Binder design against an SCP2 sterol-binding domain

This site on an SCP2 sterol-binding domain-containing protein from Alphaproteobacteria poses a problem of mixed chemistry. Its helices present aromatic and aliphatic side chains close to charged ones, so a binder has to cover a greasy surface while leaving the charges either paired or in water. The design is a helical minibinder of 94 residues. All structures and binding effects described here come from computation, and none from experiment.

Target sequence: MLERLPDLVNGNAVLVRRGRHLSTTFLVEAGPRAWLVHVHEGRITSVEPGPFRMASWSFALRGTAEGWAKFWQPVPPPYYQDLFGLLRQGELRFEGDLLPLWANIVYVKGVMGALRGNRGEP

Starting binder: MSRRERRNARLAERLLRLAREEARRYPGSPSVAEILSRLEEVAARGPDFQALKRVLARMGVKAHAALGTEEGREAQDLLLDLFDIAEDVEADDD

Computed backbone of the complex, before any changes:
């Protein structure tokens, strides 16, 4: 699950560099499950699974369990290949302080895509 | 003009051309016209790909806030396409 993000992201120098101006906490919600993703200058410093007690975050990626499951398949079906497809299908919404999200959208797309079962890839 | 500045100008010009083309899919939409006008305005100060991406980010916030309307949905659809185009243009450049 998302607890693998530090290993999957921090070893990818291209991806870390793309997020070098982003230091924040964002929420990922997949149906009933949620995680806080802590980012410092493009590195994932920690991932905290829910439930949360006194958590805060700047922006949220709130998706359905089904939408995320299709997105994370090694070969996603049509319309589920990236975050924008999830938005168009109504399986994802963005919430919160959206300017840092949009400004760093390539980074965020890369982070969420890193879970796509590509274990050996940088 | 530096190599980086020349690259940014080239990418900006390509993004604008493709953005004009995509905007034709939404004739008569004031929100789509506003997005294109804003991109053109910033580019007129000197084409800079990074500056255009910042415009897209700001317009994305505005469009997302308006998703309850048909016009807001059209604006977001265009912006999603433009973010994809910008990513492709940047990745394809030498």

The binder meets the target with its third and fourth helices. Every swap is in the binder, and each variant is built on and compared with the incumbent, the best design up to that point.

The first variant is V61->L/D84->N. In helix 3, V61 rests on target L98 and L99, while in helix 4, D84 lies against target F84 and pairs with K109, close to the like charge of D82. The variant is inferior by the score. L61 only grazes target L98, L99 and W102. N84 keeps F84 but trades the salt bridge for a hydrogen bond to K109. Looser packing or the lost charge pair could be responsible, and a new salt bridge from binder D94 to target R18 does not compensate.

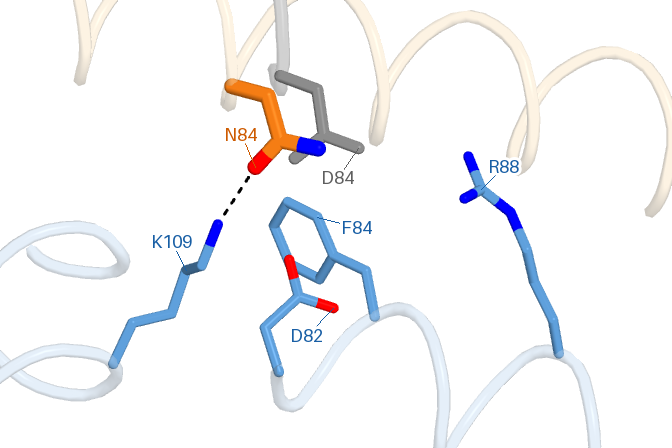
D84->N near target D82, F84, R88 and K109, with the old side chain in gray, the new one in orange and target residues in blue. In every panel, a dashed line is a polar contact in that particular model; the description keeps to bonds found in a majority of the models.

F83->Y alters a helix 4 ring that sits against target F84, W102 and I105. This swap is predicted to destabilize the complex. Tyrosine keeps those neighbors and adds a hydrogen bond to the backbone of W102. That bond may not repay the cost of taking a hydroxyl out of water and into a nonpolar patch.

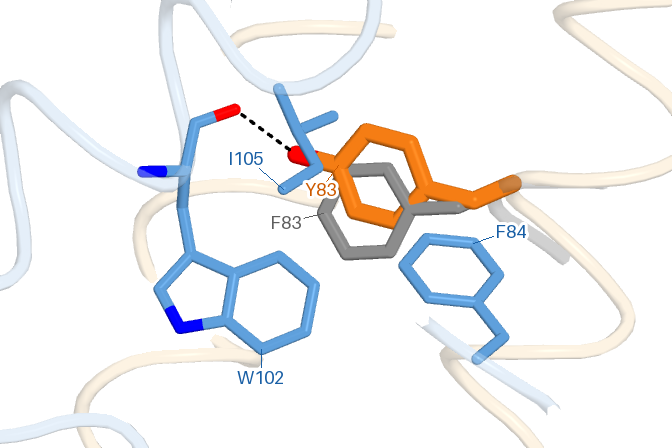
F83->Y with target F84, W102 and I105.

A57->L replaces a helix 3 methyl group that touches target W102 and A103. The score places it below the incumbent. Leucine reaches the same residues, and binder D94 again pairs with target R18. The extra bulk finds no new partner, which suggests that alanine already fills the available space.

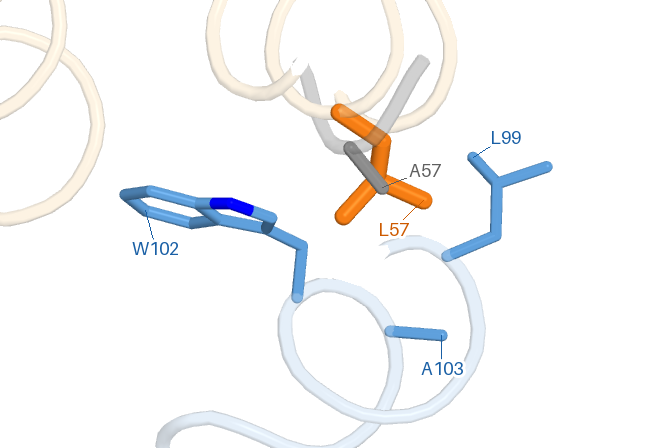
A57->L with target L99, W102 and A103.

F49->W/D94->S changes a helix 3 residue and the binder's C-terminal residue, neither in steady contact with the target. The pair is superior by the score and becomes the incumbent. W49 and S94 make no steady contact either, so the interface offers no explanation, and the credit cannot be divided.

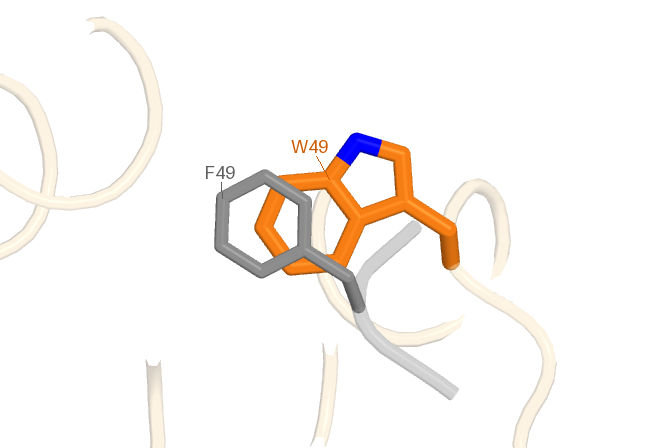
F49->W, with no target residue near enough to be drawn.

In R58->L/E87->N, the helix 3 arginine only brushes target L99, while the helix 4 glutamate lies on target V106 and forms a salt bridge with K109. The predicted effect is to destabilize the complex. L58 settles against L99, and N87 keeps V106 but loses K109. The lost charge pair plausibly outweighs the added nonpolar contact, though neither swap is tested alone.

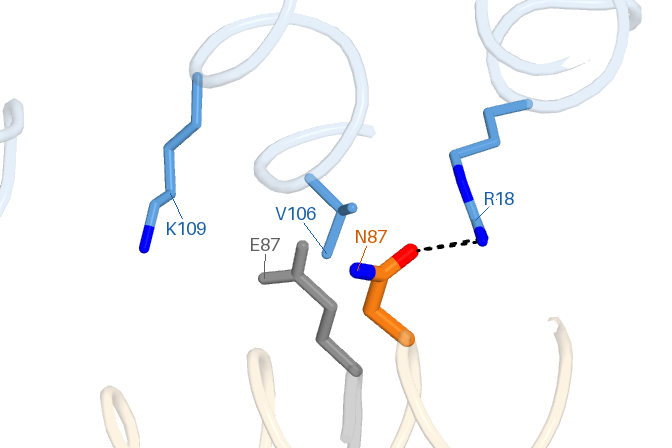
E87->N with target R18, V106 and K109.

E34->A/S94->D alters helix 2 and returns aspartate to the C-terminus, where the outgoing residues have no steady target partners. By the score, this variant is far inferior. The new residues have no such partners either, but the interface shifts. Binder D77 loses its salt bridge with target R88, binder E87 approaches the like charge of target D82, and binder E90 meets target V106. The poorer charge arrangement may explain the drop, but how these swaps produce it is unclear.

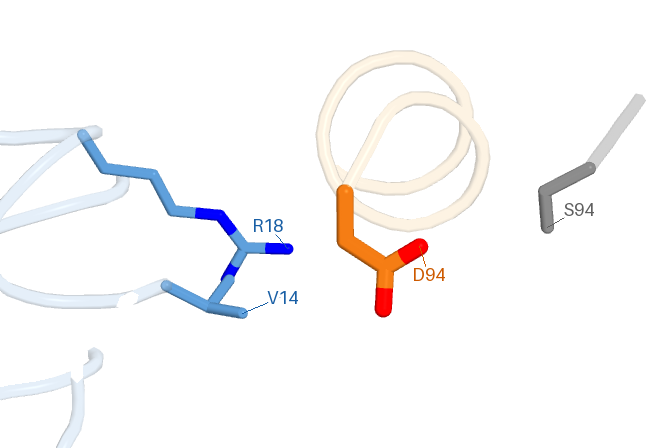
S94->D near target V14 and R18, with the old binder laid onto the new pose.

A57->M returns to the alanine facing target W102 and A103. It is predicted to destabilize the complex by a large margin. Methionine touches the same residues, but helix 4 loses a backbone hydrogen bond between binder D77 and target R88, along with the packing of binder D84 on target F84. Taken with the leucine result, this suggests that a larger side chain at 57 wedges the partners apart.

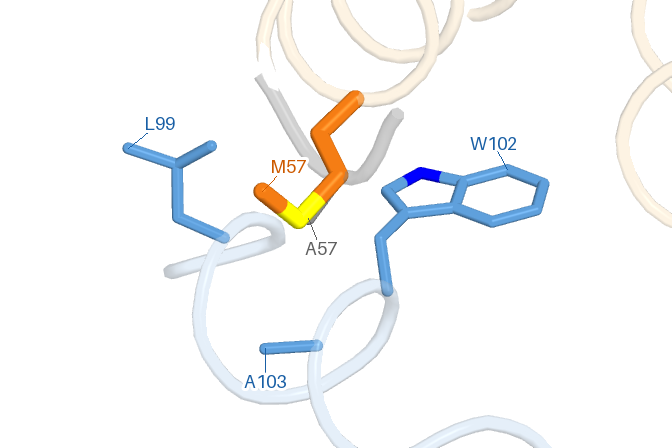
A57->M with target L99, W102 and A103.

H64->N/L80->Y involves both contact helices. H64 lies against target F94 and L98 and hydrogen-bonds to the F94 backbone, while L80 touches target F84, R88 and W102. This variant is predicted to stabilize the complex and takes over as incumbent. N64 gives up the hydrogen bond, keeps the packing and adds W102, while Y80 has the same neighbors as leucine.

Elsewhere, binder E87 gains contact with target R18, and binder R73 moves near the like charge of target R88. The D77 backbone bond and the D81 salt bridge to R88 are lost, as is the contact of binder D84 with target F84. A closer fit around W102 may help, but these mixed changes do not show which swap is responsible.

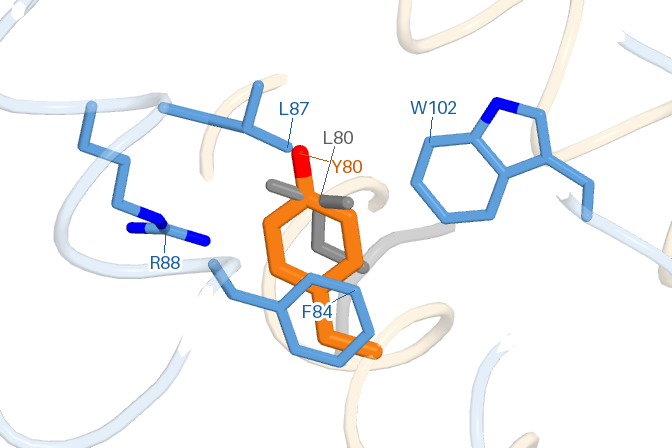
L80->Y with target F84, L87, R88 and W102.

In V61->I/D77->E, the valine contacts target L98, L99 and W102, and the helix 4 aspartate forms a salt bridge with target R88. The result is far inferior by the score. The model cannot place this binder with confidence, so its contacts are unknown. Each swap adds just one carbon, hinting that at least one of these positions is sensitive to length.

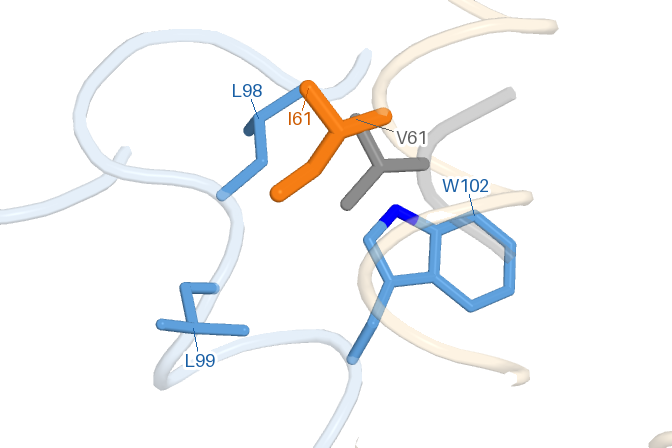
V61->I with target L98, L99 and W102.

Y80->M replaces the ring lying against target F84, R88 and W102. A large destabilization of the complex is predicted. Methionine retains only F84, and binder R73 no longer sits near target R88. The slender, flexible chain apparently covers this patch too poorly for the relief of that repulsion to compensate.

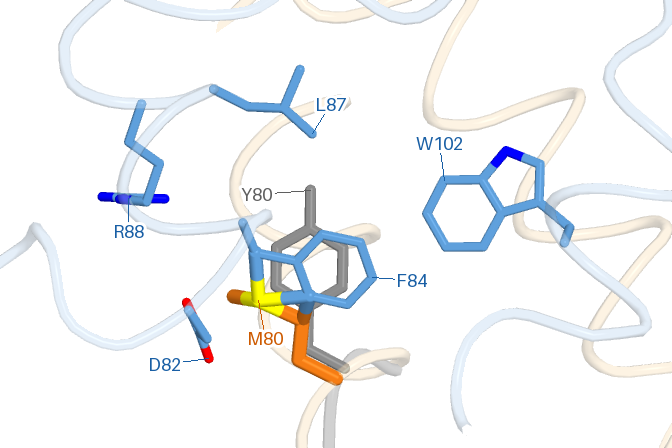
Y80->M with target D82, F84, L87, R88 and W102.

R58->S/R73->M removes an arginine that skims target L99 and another, in helix 4, that lies near the positive charge of target R88. The variant proves inferior by the score. S58 still skims L99, and M73 packs against R88 without the repulsion. These contacts look harmless or helpful, so they leave the result unexplained.

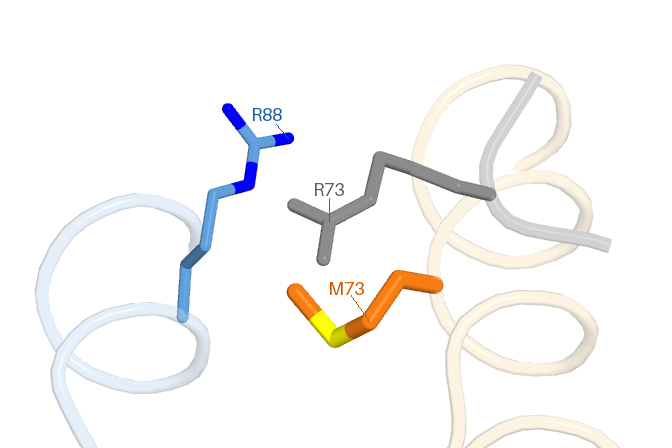
R73->M with target R88.

L67->I/S94->G changes a loop leucine resting on target L87 and the terminal serine, which has no steady partner. The score puts this pair far below the incumbent. I67 loses hold of L87, G94 just grazes target R17, and binder E87 no longer packs against target R18. Isoleucine branches closer to the backbone and may lack leucine's reach, though the glycine could also contribute.

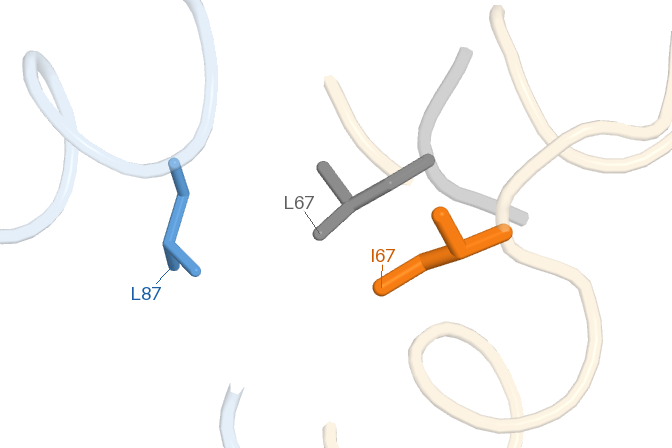
L67->I with target L87.

D77->Q/E87->D alters two acids of helix 4. D77 pairs with target R88, while E87 now pairs with target R18 and lies against both R18 and V106. The complex is predicted to be greatly destabilized. No reliable pose emerges, so any reason rests on chemistry alone: glutamine has no charge to offer R88, and aspartate may be too short to replace E87.

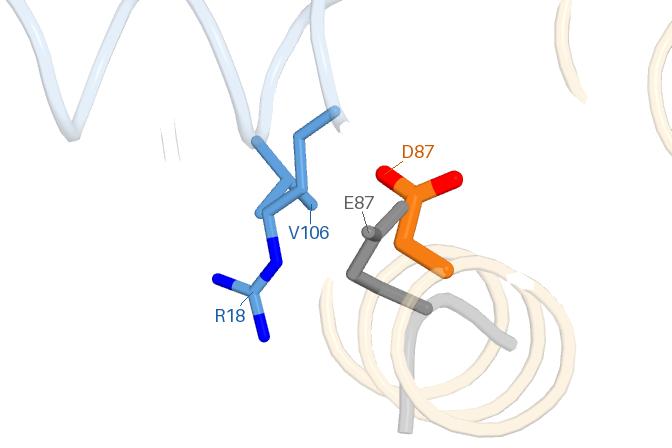
E87->D with target R18 and V106.

D77->E/E87->V takes on the same acids, the partners of target R88 and of R18 and V106. This combination is far inferior by the score. Again the binder's placement is uncertain. Valine cannot form a salt bridge, and glutamate keeps the charge at 77 but moves it outward. Both variants containing E77 lack a dependable pose, which casts suspicion on that swap without isolating it.

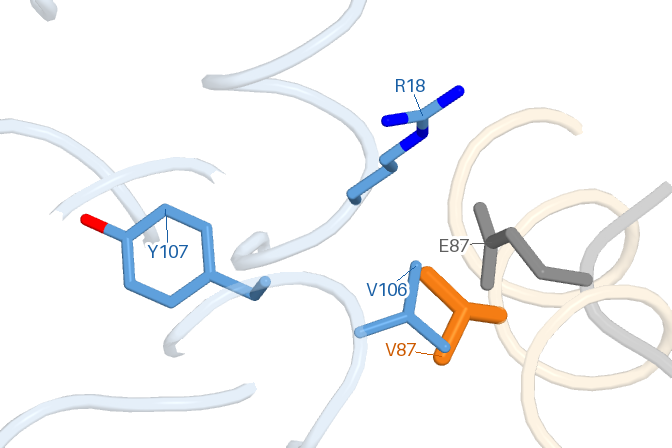
E87->V with target R18, V106 and Y107, the variant laid onto the earlier design's pose.

In G60->A/E90->Q, the helix 3 glycine makes only glancing contact with target W102, and the helix 4 glutamate forms a salt bridge with target R20. The variant is superior by the score and is the new incumbent. A60 packs against W102, while Q90 has no steady partner. Binder D77 and D81 recover their backbone bond and salt bridge, respectively, to target R88, and binder R73 moves clear of it. Binder Y80 reaches target L87, while V61 and N64 let go of W102. The added methyl may fill a gap and steady the helix, although E90->Q could share the credit.

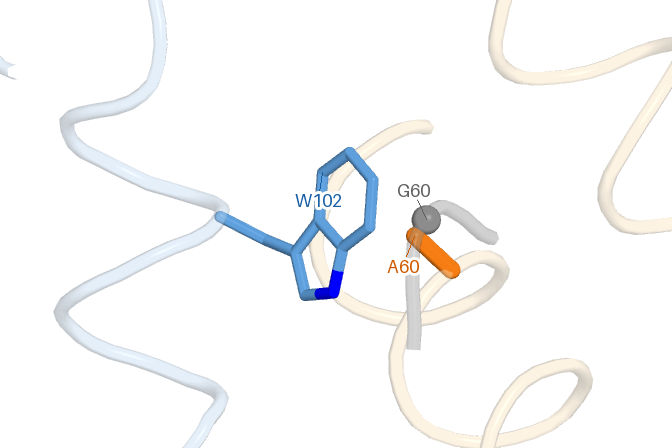
G60->A with target W102.

A60->N/F83->E puts polar groups in place of the alanine on target W102 and the ring against target F84, W102 and I105. The prediction is a strongly destabilized complex. N60 still touches W102, but E83 keeps only F84. Losing the ring and placing a charge in a nonpolar patch is the likeliest cause, consistent with the tyrosine result, though asparagine may add to the cost.

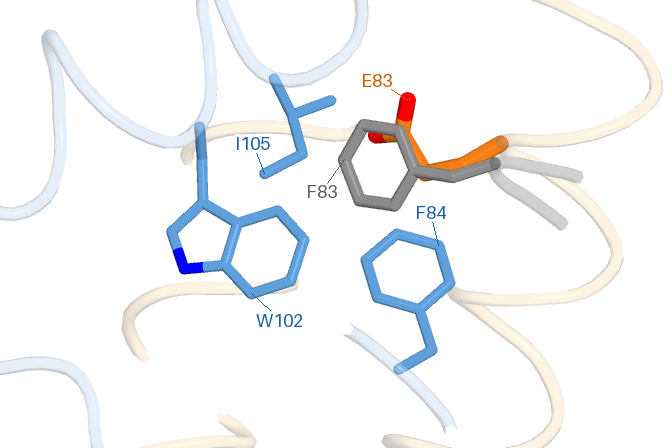
F83->E with target F84, W102 and I105.

Y80->L restores the starting residue where tyrosine now contacts target F84, L87, R88 and W102. The swap is predicted to stabilize the complex and is kept. Leucine touches the same residues, so the contacts alone do not explain the gain. Its compact, branched shape may fit better than either a bulky ring or a slender methionine. This suggests that H64->N drove the earlier joint improvement, although the binder has changed in between.

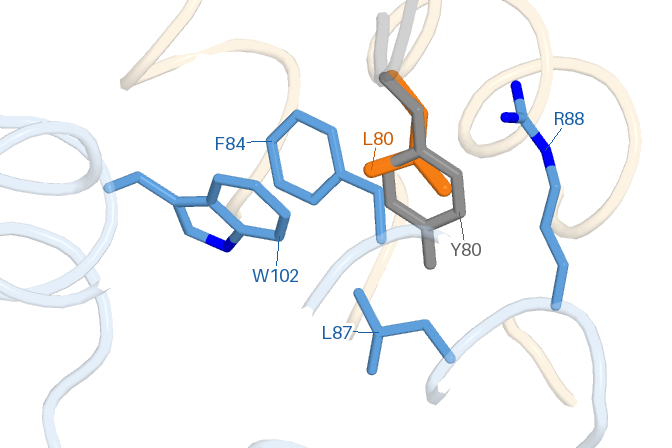
Y80->L with target F84, L87, R88 and W102.

This variant is the best overall, far superior to the start by the score, and its interface is modelled with confidence. It carries F49->W/G60->A/H64->N/E90->Q/D94->S.

Final binder: MSRRERRNARLAERLLRLAREEARRYPGSPSVAEILSRLEEVAARGPDWQALKRVLARMAVKANAALGTEEGREAQDLLLDLFDIAEDVQADDS

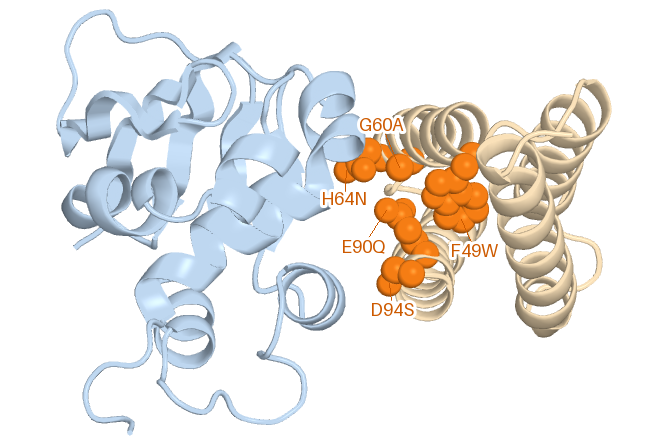
The whole final complex, with the target in pale blue, the binder in pale orange and side chains that differ from the start as orange spheres.

The predictions favor a closely fitted nonpolar core around target W102 and F84. Binder helix 3 supplies small side chains, A57 against W102 and A103 and A60 against W102, with V61 on L98 and L99 and N64 on L98. Helix 4 supplies L80 against target F84, L87, R88 and W102, and F83 against F84, W102 and I105. Single swaps give the firmest evidence, favoring alanine at 57, leucine at 80 and phenylalanine over tyrosine at 83.

Around that core, the predictions favor acids facing the target's basic residues: binder D77 and D81 with R88, and binder D84 with K109. Binder E87 also seems worth keeping, though in the final model it only packs against target V106. The changes to avoid are added bulk at 57, methionine at 80 and polar or charged groups at 83. On the weaker evidence of paired swaps, so are longer side chains at 61, isoleucine at 67, and altered length or charge at 77, 84 and 87.